# Designing an antibody Fv against an actinomycete DUF4760 protein

The surface this antibody covers lies on a DUF4760 domain-containing protein from Actinomycetes and takes in parts of two helical stretches and the loop that follows the second. It mixes charged and polar side chains with hydrophobic patches. Every structure and outcome here comes from computation, not from measurement.

Target sequence, possibly one domain of the protein: MVLSLYAFIHSRRKDKRDLFLRMHEQLVSPDKQRGRRLIYDMAATGRSVDDLTADEYEAINNALAYLDVLGVYYNNRYIRREDVMEMWALPIVRLMQAARPFLEHRDENQGTPVWPRLRNLAEDAQRYLRHNDIPVRPVTSLRGPSNP

Starting Fv: VH: DVQLQESGPSLVKPSQTLSLTCSVTGDSVSKGKWSWIRKFPGNRLEYMGYVNKKGNAHYNPSLKSRISITRDTSKNQYYLDLNSVTTEDTATYYCANFDLDYWGQGTLVTVSA VL: DIVLTQSPATLSVTPGNSVSLSCRASQSVLNSLHWYQQKSHESPRLLIKAASTLESGIPSRFSGSGSGTDFTLSINSVETEDFGMYFCQQDLFYPVTFGGGTKLEIK

Predicted starting complex, target first:
Amino acid sequence: MVLSLYAFIHSRRKDKRDLFLRMHEQLVSPDKQRGRRLIYDMAATGRSVDDLTADEYEAINNALAYLDVLGVYYNNRYIRREDVMEMWALPIVRLMQAARPFLEHRDENQGTPVWPRLRNLAEDAQRYLRHNDIPVRPVTSLRGPSNP
Amino acid sequence: DVQLQESGPSLVKPSQTLSLTCSVTGDSVSKGKWSWIRKFPGNRLEYMGYVNKKGNAHYNPSLKSRISITRDTSKNQYYLDLNSVTTEDTATYYCANFDLDYWGQGTLVTVSA
Amino acid sequence: DIVLTQSPATLSVTPGNSVSLSCRASQSVLNSLHWYQQKSHESPRLLIKAASTLESGIPSRFSGSGSGTDFTLSINSVETEDFGMYFCQQDLFYPVTFGGGTKLEIK
């Protein structure tokens, strides 16, 4: 029946939209924002990973780990890929650039590259930005005030 | 199969506008993004800008006030205009696709009185 | 703008020997670093894209490695046809920028 198919399709679209909203709320939560802010502060000041407190280290780790979870949902199309790219492509690329010392530290400790889904998501984000003519500018301040 | 060919004057006087044409074969100008690059004496390469699939141009900030990149999809061509040139604009000019894997042969433009 | 610093400026090598060319970026460009060869009177030719992916038709003696800020182009057993200029190029940040080049010449 056409009405039953319409209701099914509508419910599936609503579920993806609701899931994306829930993930976005977690991404912008105070804990995740603090982790990202610490990453940008490290990049701006040249602060060493070895100088992080356990609390700072955990905050950074949690922010990146949750972006890896976003990568899982993105890859499996549990959420709309375009919604992820529109909201997060630029922040993810900037964050990956700023987080290089932390990622290298984590890779060395684990013996293999950490967060492979986040890394794949970042590669798609780079392509998205180039395809859509969205410029990425070098970091020119001590803090990146426009980064989520 | 994509081929690009630059054409235009080889000599331009200071303060004039340098105008070049890139003719594209093997692909449609309207379906791609297309760049201009120049190589100065001394082997320094400078990316100048590009025109996107919608016909909108994006320029190197160093050239922003002097540069225009346009296209004509009916002729399958795109163009470079560089205003108010000086001798420092003497270079070999290349057209290329956006990903910079297809290049024209290059054309030397000398700016001299 | 992102500055790409290539070293050495000139590299003299006897054919048959192997060489490595360095490119350093002023900020991390992730893996968005590409390598070009340009011989006299020719246009640039793409060799390696995305730091390590060999372009179709390029001999396997060419390879690329690195990520972030430090990148290397390696030529295993240099041949006489390999002499010329080599440029790195980044396209993560706008505007696209090129390195200053390394001249590979016969010793």

Numbering runs sequentially along each chain instead of following an antibody scheme. Binder residues carry VH or VL, and all others belong to the target.

At the start, VH gathers around R130, H131 and D133. VL reaches across the helical residues M96, Q97, Q126 and R130 and along the loop from P135 to V139. Each trial makes one substitution in the template, meaning the best design so far.

## Trial 1: VH F98L

Can leucine stand in for phenylalanine in CDR-H3?

VH F98L ranks far worse than the template. The original ring lies against R130, whereas the leucine variant cannot be placed reliably on the target. An aromatic face suits the flat, positively charged end of arginine, so leucine probably gives up a stacking interaction that hydrophobicity alone cannot replace.

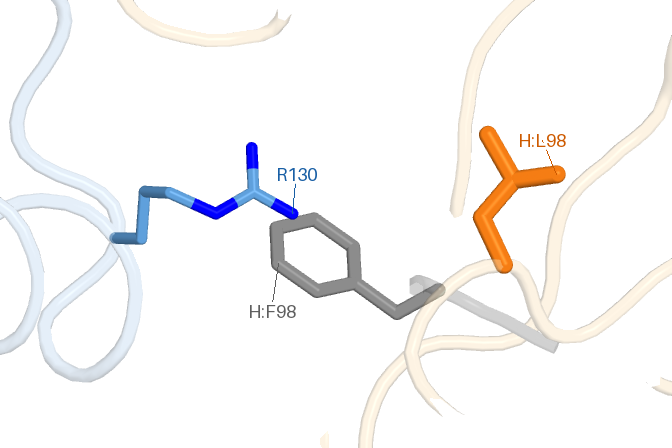
VH F98L overlaid on the template's pose beside R130, with the old side chain gray, the new one orange and target residues blue. Throughout, dashed lines are the polar contacts of just the one model drawn; the text counts only contacts that most of the models share.

## Trial 2: VH K33I

What follows when a CDR-H1 lysine becomes a branched hydrocarbon?

The ranking is far worse with VH K33I. The lysine forms a salt bridge with D133 and hydrogen bonds to the backbone of R130 and H131. Isoleucine's side chain can do neither, and the variant has no dependable pose. Backbone carbonyls at a helix end welcome a positively charged donor, which likely makes lysine a good match here.

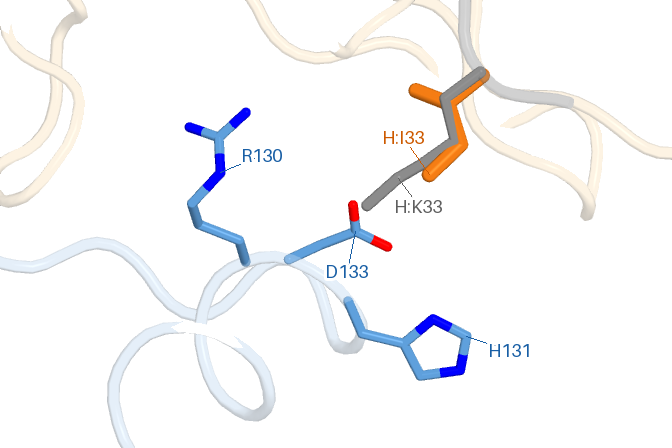
VH K33I overlaid on the template's pose, with R130, H131 and D133.

## Trial 3: VH H58F

How does phenylalanine compare with histidine in CDR-H2?

VH H58F ranks better and becomes the template. Both rings rest against D133, so the contacts do not explain the gain. One possibility is that D133 already has polar partners in VH K33, VH Y50 and VH N52, leaving this position to supply a cover that sheds water more easily than histidine does.

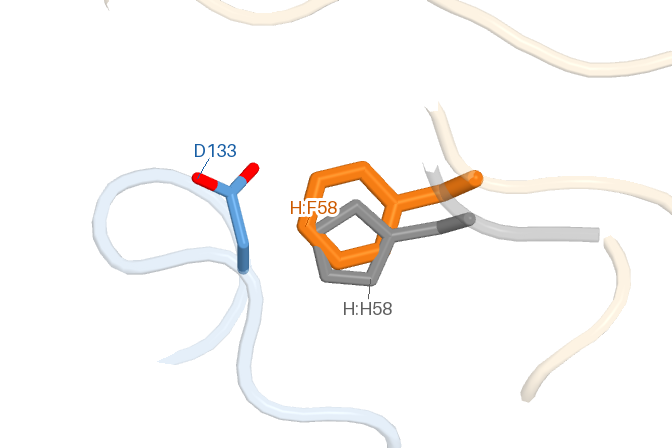
VH H58F next to D133.

## Trial 4: VL D91E

What does lengthening an acidic side chain in CDR-L3 do?

VL D91E ranks about the same, and the template stays. Glutamate, like aspartate, leans against R130 and forms a salt bridge with it, so the extra carbon seems to be accommodated without benefit. A hydrogen bond from VL N31 to Q126 disappears at no evident cost.

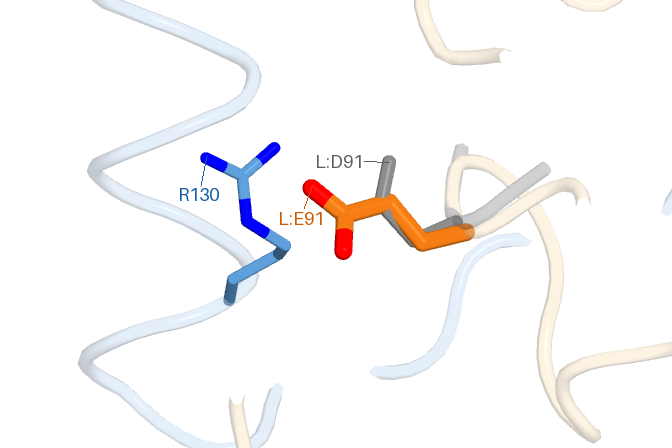
VL D91E next to R130.

## Trial 5: VH K33S

Can a small hydroxyl group do the work of the CDR-H1 lysine?

With VH K33S, the design ranks far worse. In the template, the lysine lies along H131 while bonding to the R130 and H131 backbone and pairing with D133. The serine variant yields no trustworthy arrangement of the complex. Serine can donate a hydrogen bond, but it presumably lacks the reach and charge this site needs.

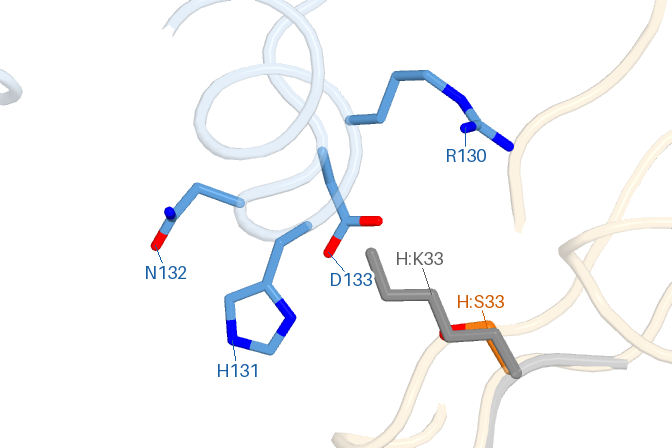
VH K33S overlaid on the template's pose, with R130, H131, N132 and D133.

## Trial 6: VL L92K

How does a positive charge fare in place of the CDR-L3 leucine?

VL L92K ranks worse. Leucine touches both target V93 and Q126. Lysine keeps the contact with Q126 and adds a backbone hydrogen bond to it, but leaves the valine.

Elsewhere, VL D1 gains a salt bridge with R137, and backbone hydrogen bonds appear from VL Y94 to R137 and from VH F98 to R130. Meanwhile VL L30 parts from M96, VL N31 loses its bond to Q126, and VH K33 loses its bond to the R130 backbone. The new polar contacts apparently fail to make up for these losses, which include hydrophobic packing on the helix.

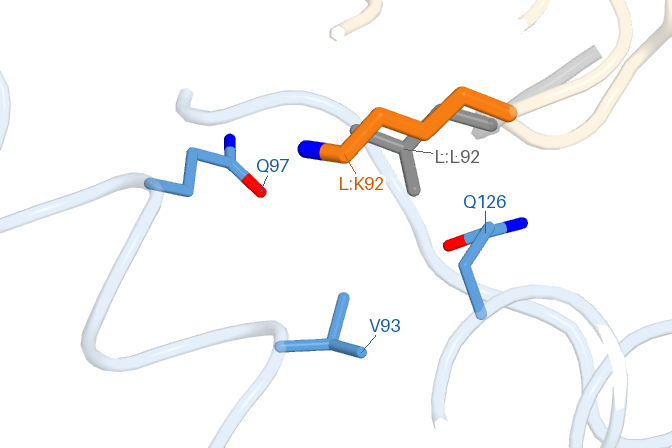
VL L92K among target V93, Q97 and Q126.

## Trial 7: VL L92H

What about a polar ring at the same position?

Histidine also ranks worse than leucine. Like lysine, it sits against Q126, makes a backbone hydrogen bond to it and loses touch with target V93. The bond from VL N31 to Q126 goes too, though trial 4 suggests that this alone matters little. The shared loss of the valine contact points to a preference for a nonpolar side chain at VL 92.

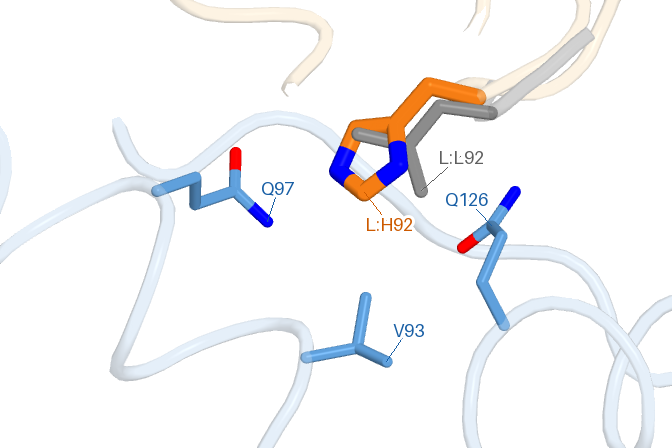
VL L92H among target V93, Q97 and Q126.

## Trial 8: VH D99Q

What happens when the aspartate in CDR-H3 becomes a neutral amide?

The result for VH D99Q is a worse ranking. In the template, the aspartate forms a salt bridge with R130, while glutamine only grazes that arginine. VL N31 again loses its bond to Q126. The missing charge is the likelier cause, although glutamine's greater length may contribute.

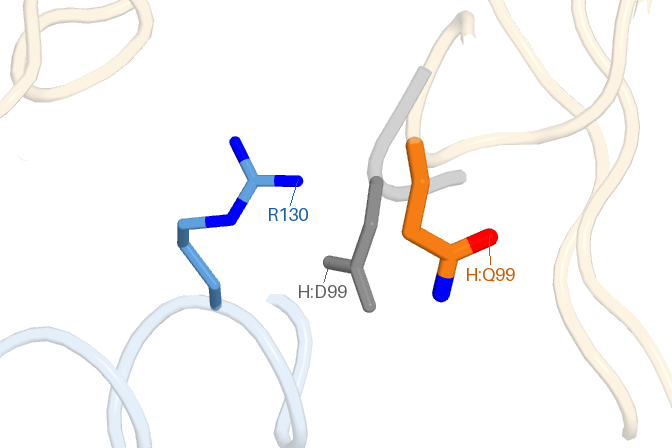
VH D99Q next to R130.

## Trial 9: VH K33N

Can asparagine take over from lysine beside D133?

VH K33N ranks far worse. No reliable pose emerges to replace the one in which lysine ties D133 to the backbone of R130 and H131. With isoleucine, serine and asparagine all faring alike, the likely requirement is a long, positively charged side chain. These variants cannot separate length from charge, since each gives up both.

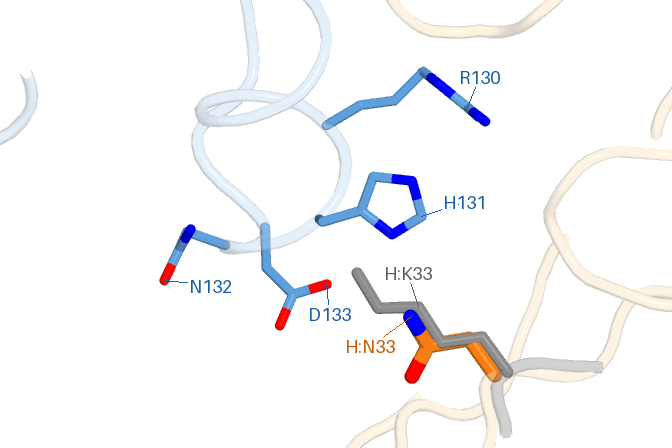
VH K33N overlaid on the template's pose, with R130, H131, N132 and D133.

## Trial 10: VL V29L

What does a larger hydrophobic residue do in CDR-L1?

VL V29L leaves the ranking essentially unchanged and is not kept. Valine and leucine each make only glancing contact with Q126. The added bulk appears to find no useful target surface.

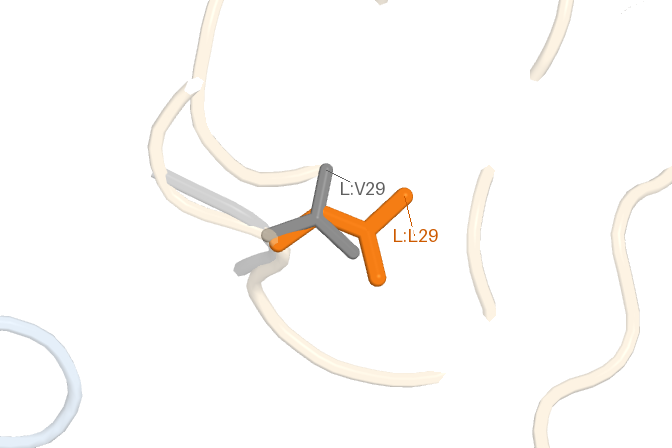
A close view of VL V29L, with no target residue near enough to be drawn.

## Trial 11: VH F58Y

How does adding a hydroxyl to the CDR-H2 phenylalanine affect the design?

Tyrosine ranks about level with phenylalanine, which stays in the template. Either ring covers D133, and the hydroxyl finds no hydrogen bond to the target. The bond from VL N31 to Q126 is lost, again without an evident penalty. The six-membered ring seems to be what counts at this position.

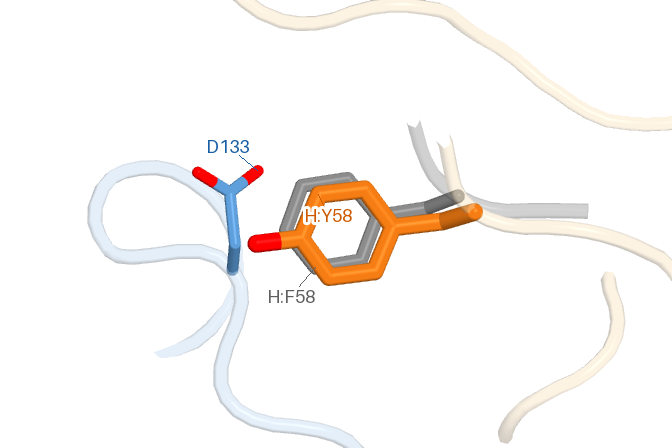
VH F58Y next to D133.

## Trial 12: VL D91T

What comes of exchanging the CDR-L3 aspartate for neutral threonine?

VL D91T ranks better and is carried forward. Threonine still nestles against R130, but the salt bridge is gone. Around it, VH F98 gains a backbone hydrogen bond to R130, VL S32 gains one to Q126, and VL L30 reaches target V93. VH K33 loses its bond to the R130 backbone.

Burying a carboxylate costs hydration energy, which a salt bridge does not always repay. With VH D99 nearby to offer R130 a negative charge, a neutral residue here may let the neighboring loops settle more favorably. That would also fit glutamate's lack of benefit in trial 4.

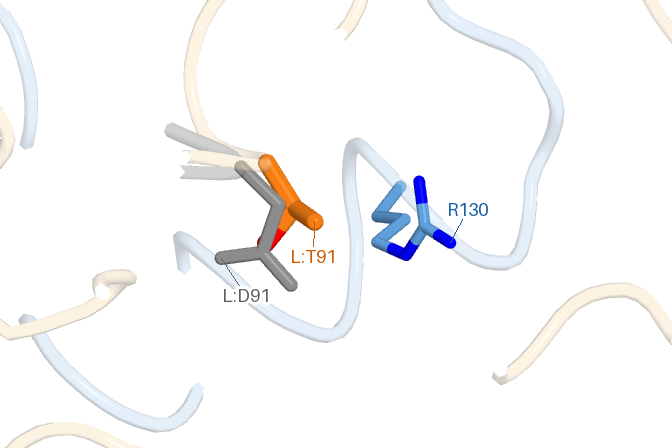
VL D91T next to R130.

## Trial 13: VL F93V

What happens when a large CDR-L3 ring shrinks to valine?

The design ranks better with VL F93V, giving a new template. Phenylalanine touches Q97, V136, R137 and P138, while valine keeps only P138. VL L92 now meets Q97 and VH K33 recovers its bond to the R130 backbone, although framework residue VL I2 loses contact with P138.

The ring may have been crowding the space between helix and loop, so that removing it lets its neighbors fit better. A side chain that touches more of the target is not necessarily the better choice.

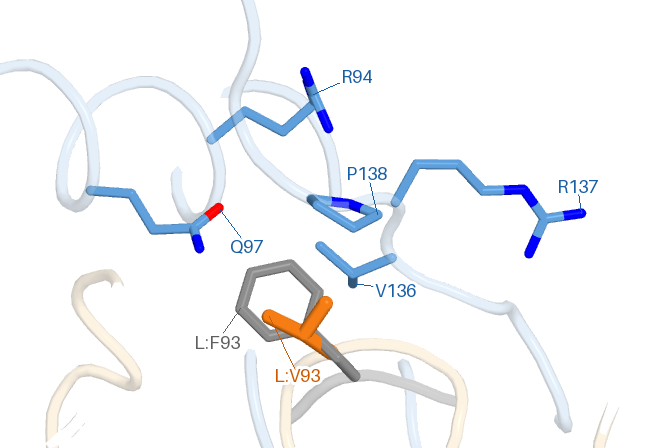
VL F93V with R94, Q97, V136, R137 and P138.

## Trial 14: VH K31S

How does the design respond to serine in place of the other CDR-H1 lysine?

VH K31S ranks much like the template and is set aside. Neither side chain keeps a lasting contact with the target. Across the interface, VL L92 picks up Q126 and VL V93 picks up R137, to no clear advantage. The contrast with VH K33S suggests that a lysine's value here depends on its particular partners more than on the loop's overall charge.

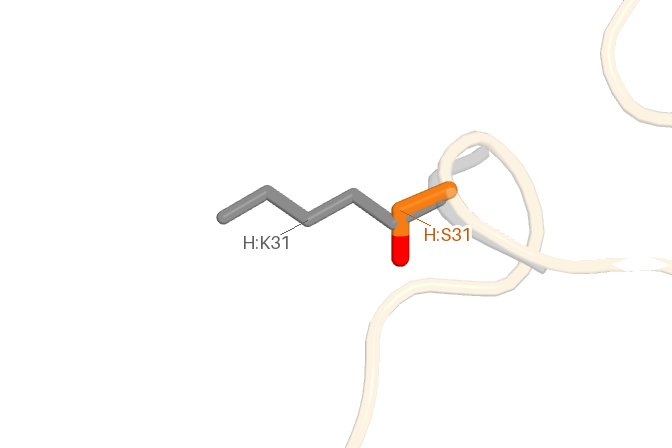
A close view of VH K31S, with no target residue near enough to be drawn.

## Trial 15: VH G32N

What is the effect of giving the CDR-H1 glycine a side chain?

There is no appreciable change in rank with VH G32N, so glycine remains. Neither residue engages the target consistently. The loop seems to tolerate asparagine without gaining anything from it.

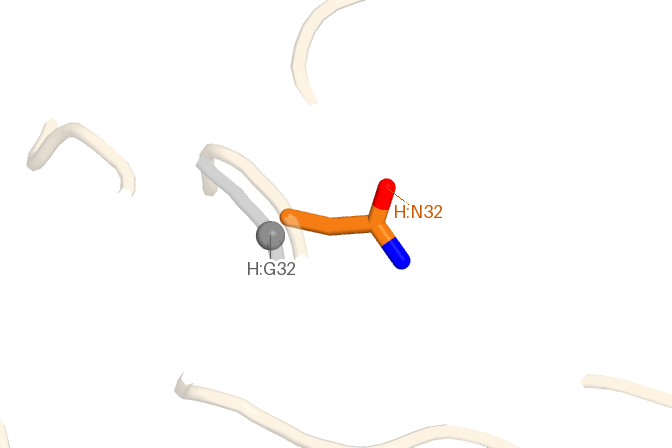
A close view of VH G32N, with no target residue near enough to be drawn.

## The final design

The best design carries VH H58F and VL D91T/F93V. It ranks far better than the start, and its interface is predicted with confidence.

Final Fv: VH: DVQLQESGPSLVKPSQTLSLTCSVTGDSVSKGKWSWIRKFPGNRLEYMGYVNKKGNAFYNPSLKSRISITRDTSKNQYYLDLNSVTTEDTATYYCANFDLDYWGQGTLVTVSA VL: DIVLTQSPATLSVTPGNSVSLSCRASQSVLNSLHWYQQKSHESPRLLIKAASTLESGIPSRFSGSGSGTDFTLSINSVETEDFGMYFCQQTLVYPVTFGGGTKLEIK

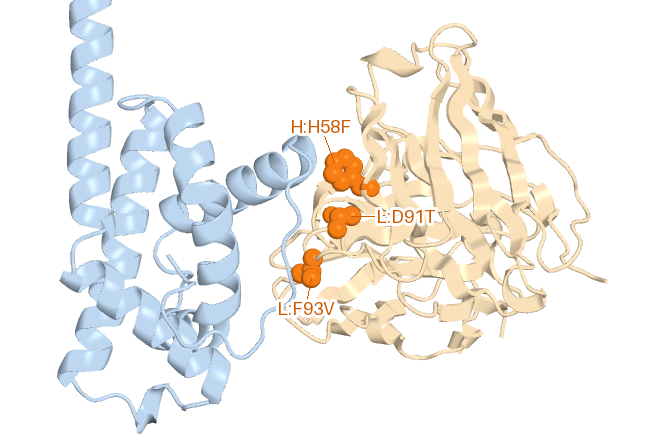
The whole final complex, with the target pale blue, the binder pale orange and side chains that differ from the start as orange spheres.

## What this target wants from a binder

The predictions favor a firm hold on the helix end from R130 to D133. This calls for lysine at VH 33 to join D133 with the neighboring backbone, and an aromatic ring at VH 98 against R130. Phenylalanine or tyrosine at VH 58 covers D133, which VH Y50 and VH N52 hydrogen bond. Aspartate is preferred to glutamine at VH 99, although its salt bridge is not among the final model's contacts.

In VL, the predictions favor compact, uncharged side chains: threonine at 91 against R130, leucine at 92 against target V93 and Q97, and valine at 93 against P138. The final model also uses VL L30 on the helices, VL N31 and VL S32 at Q126, and VL Q27 and VL Y94 along the loop, though these positions were not varied.

The changes to avoid are short, neutral residues at VH 33, loss of the ring at VH 98, and polar or charged residues at VL 92. An acid at VL 91 and a bulky ring at VL 93 are also less favored, despite the contacts they make. The substitutions tried at VH 31, VH 32 and VL 29 offer little gain in predicted binding.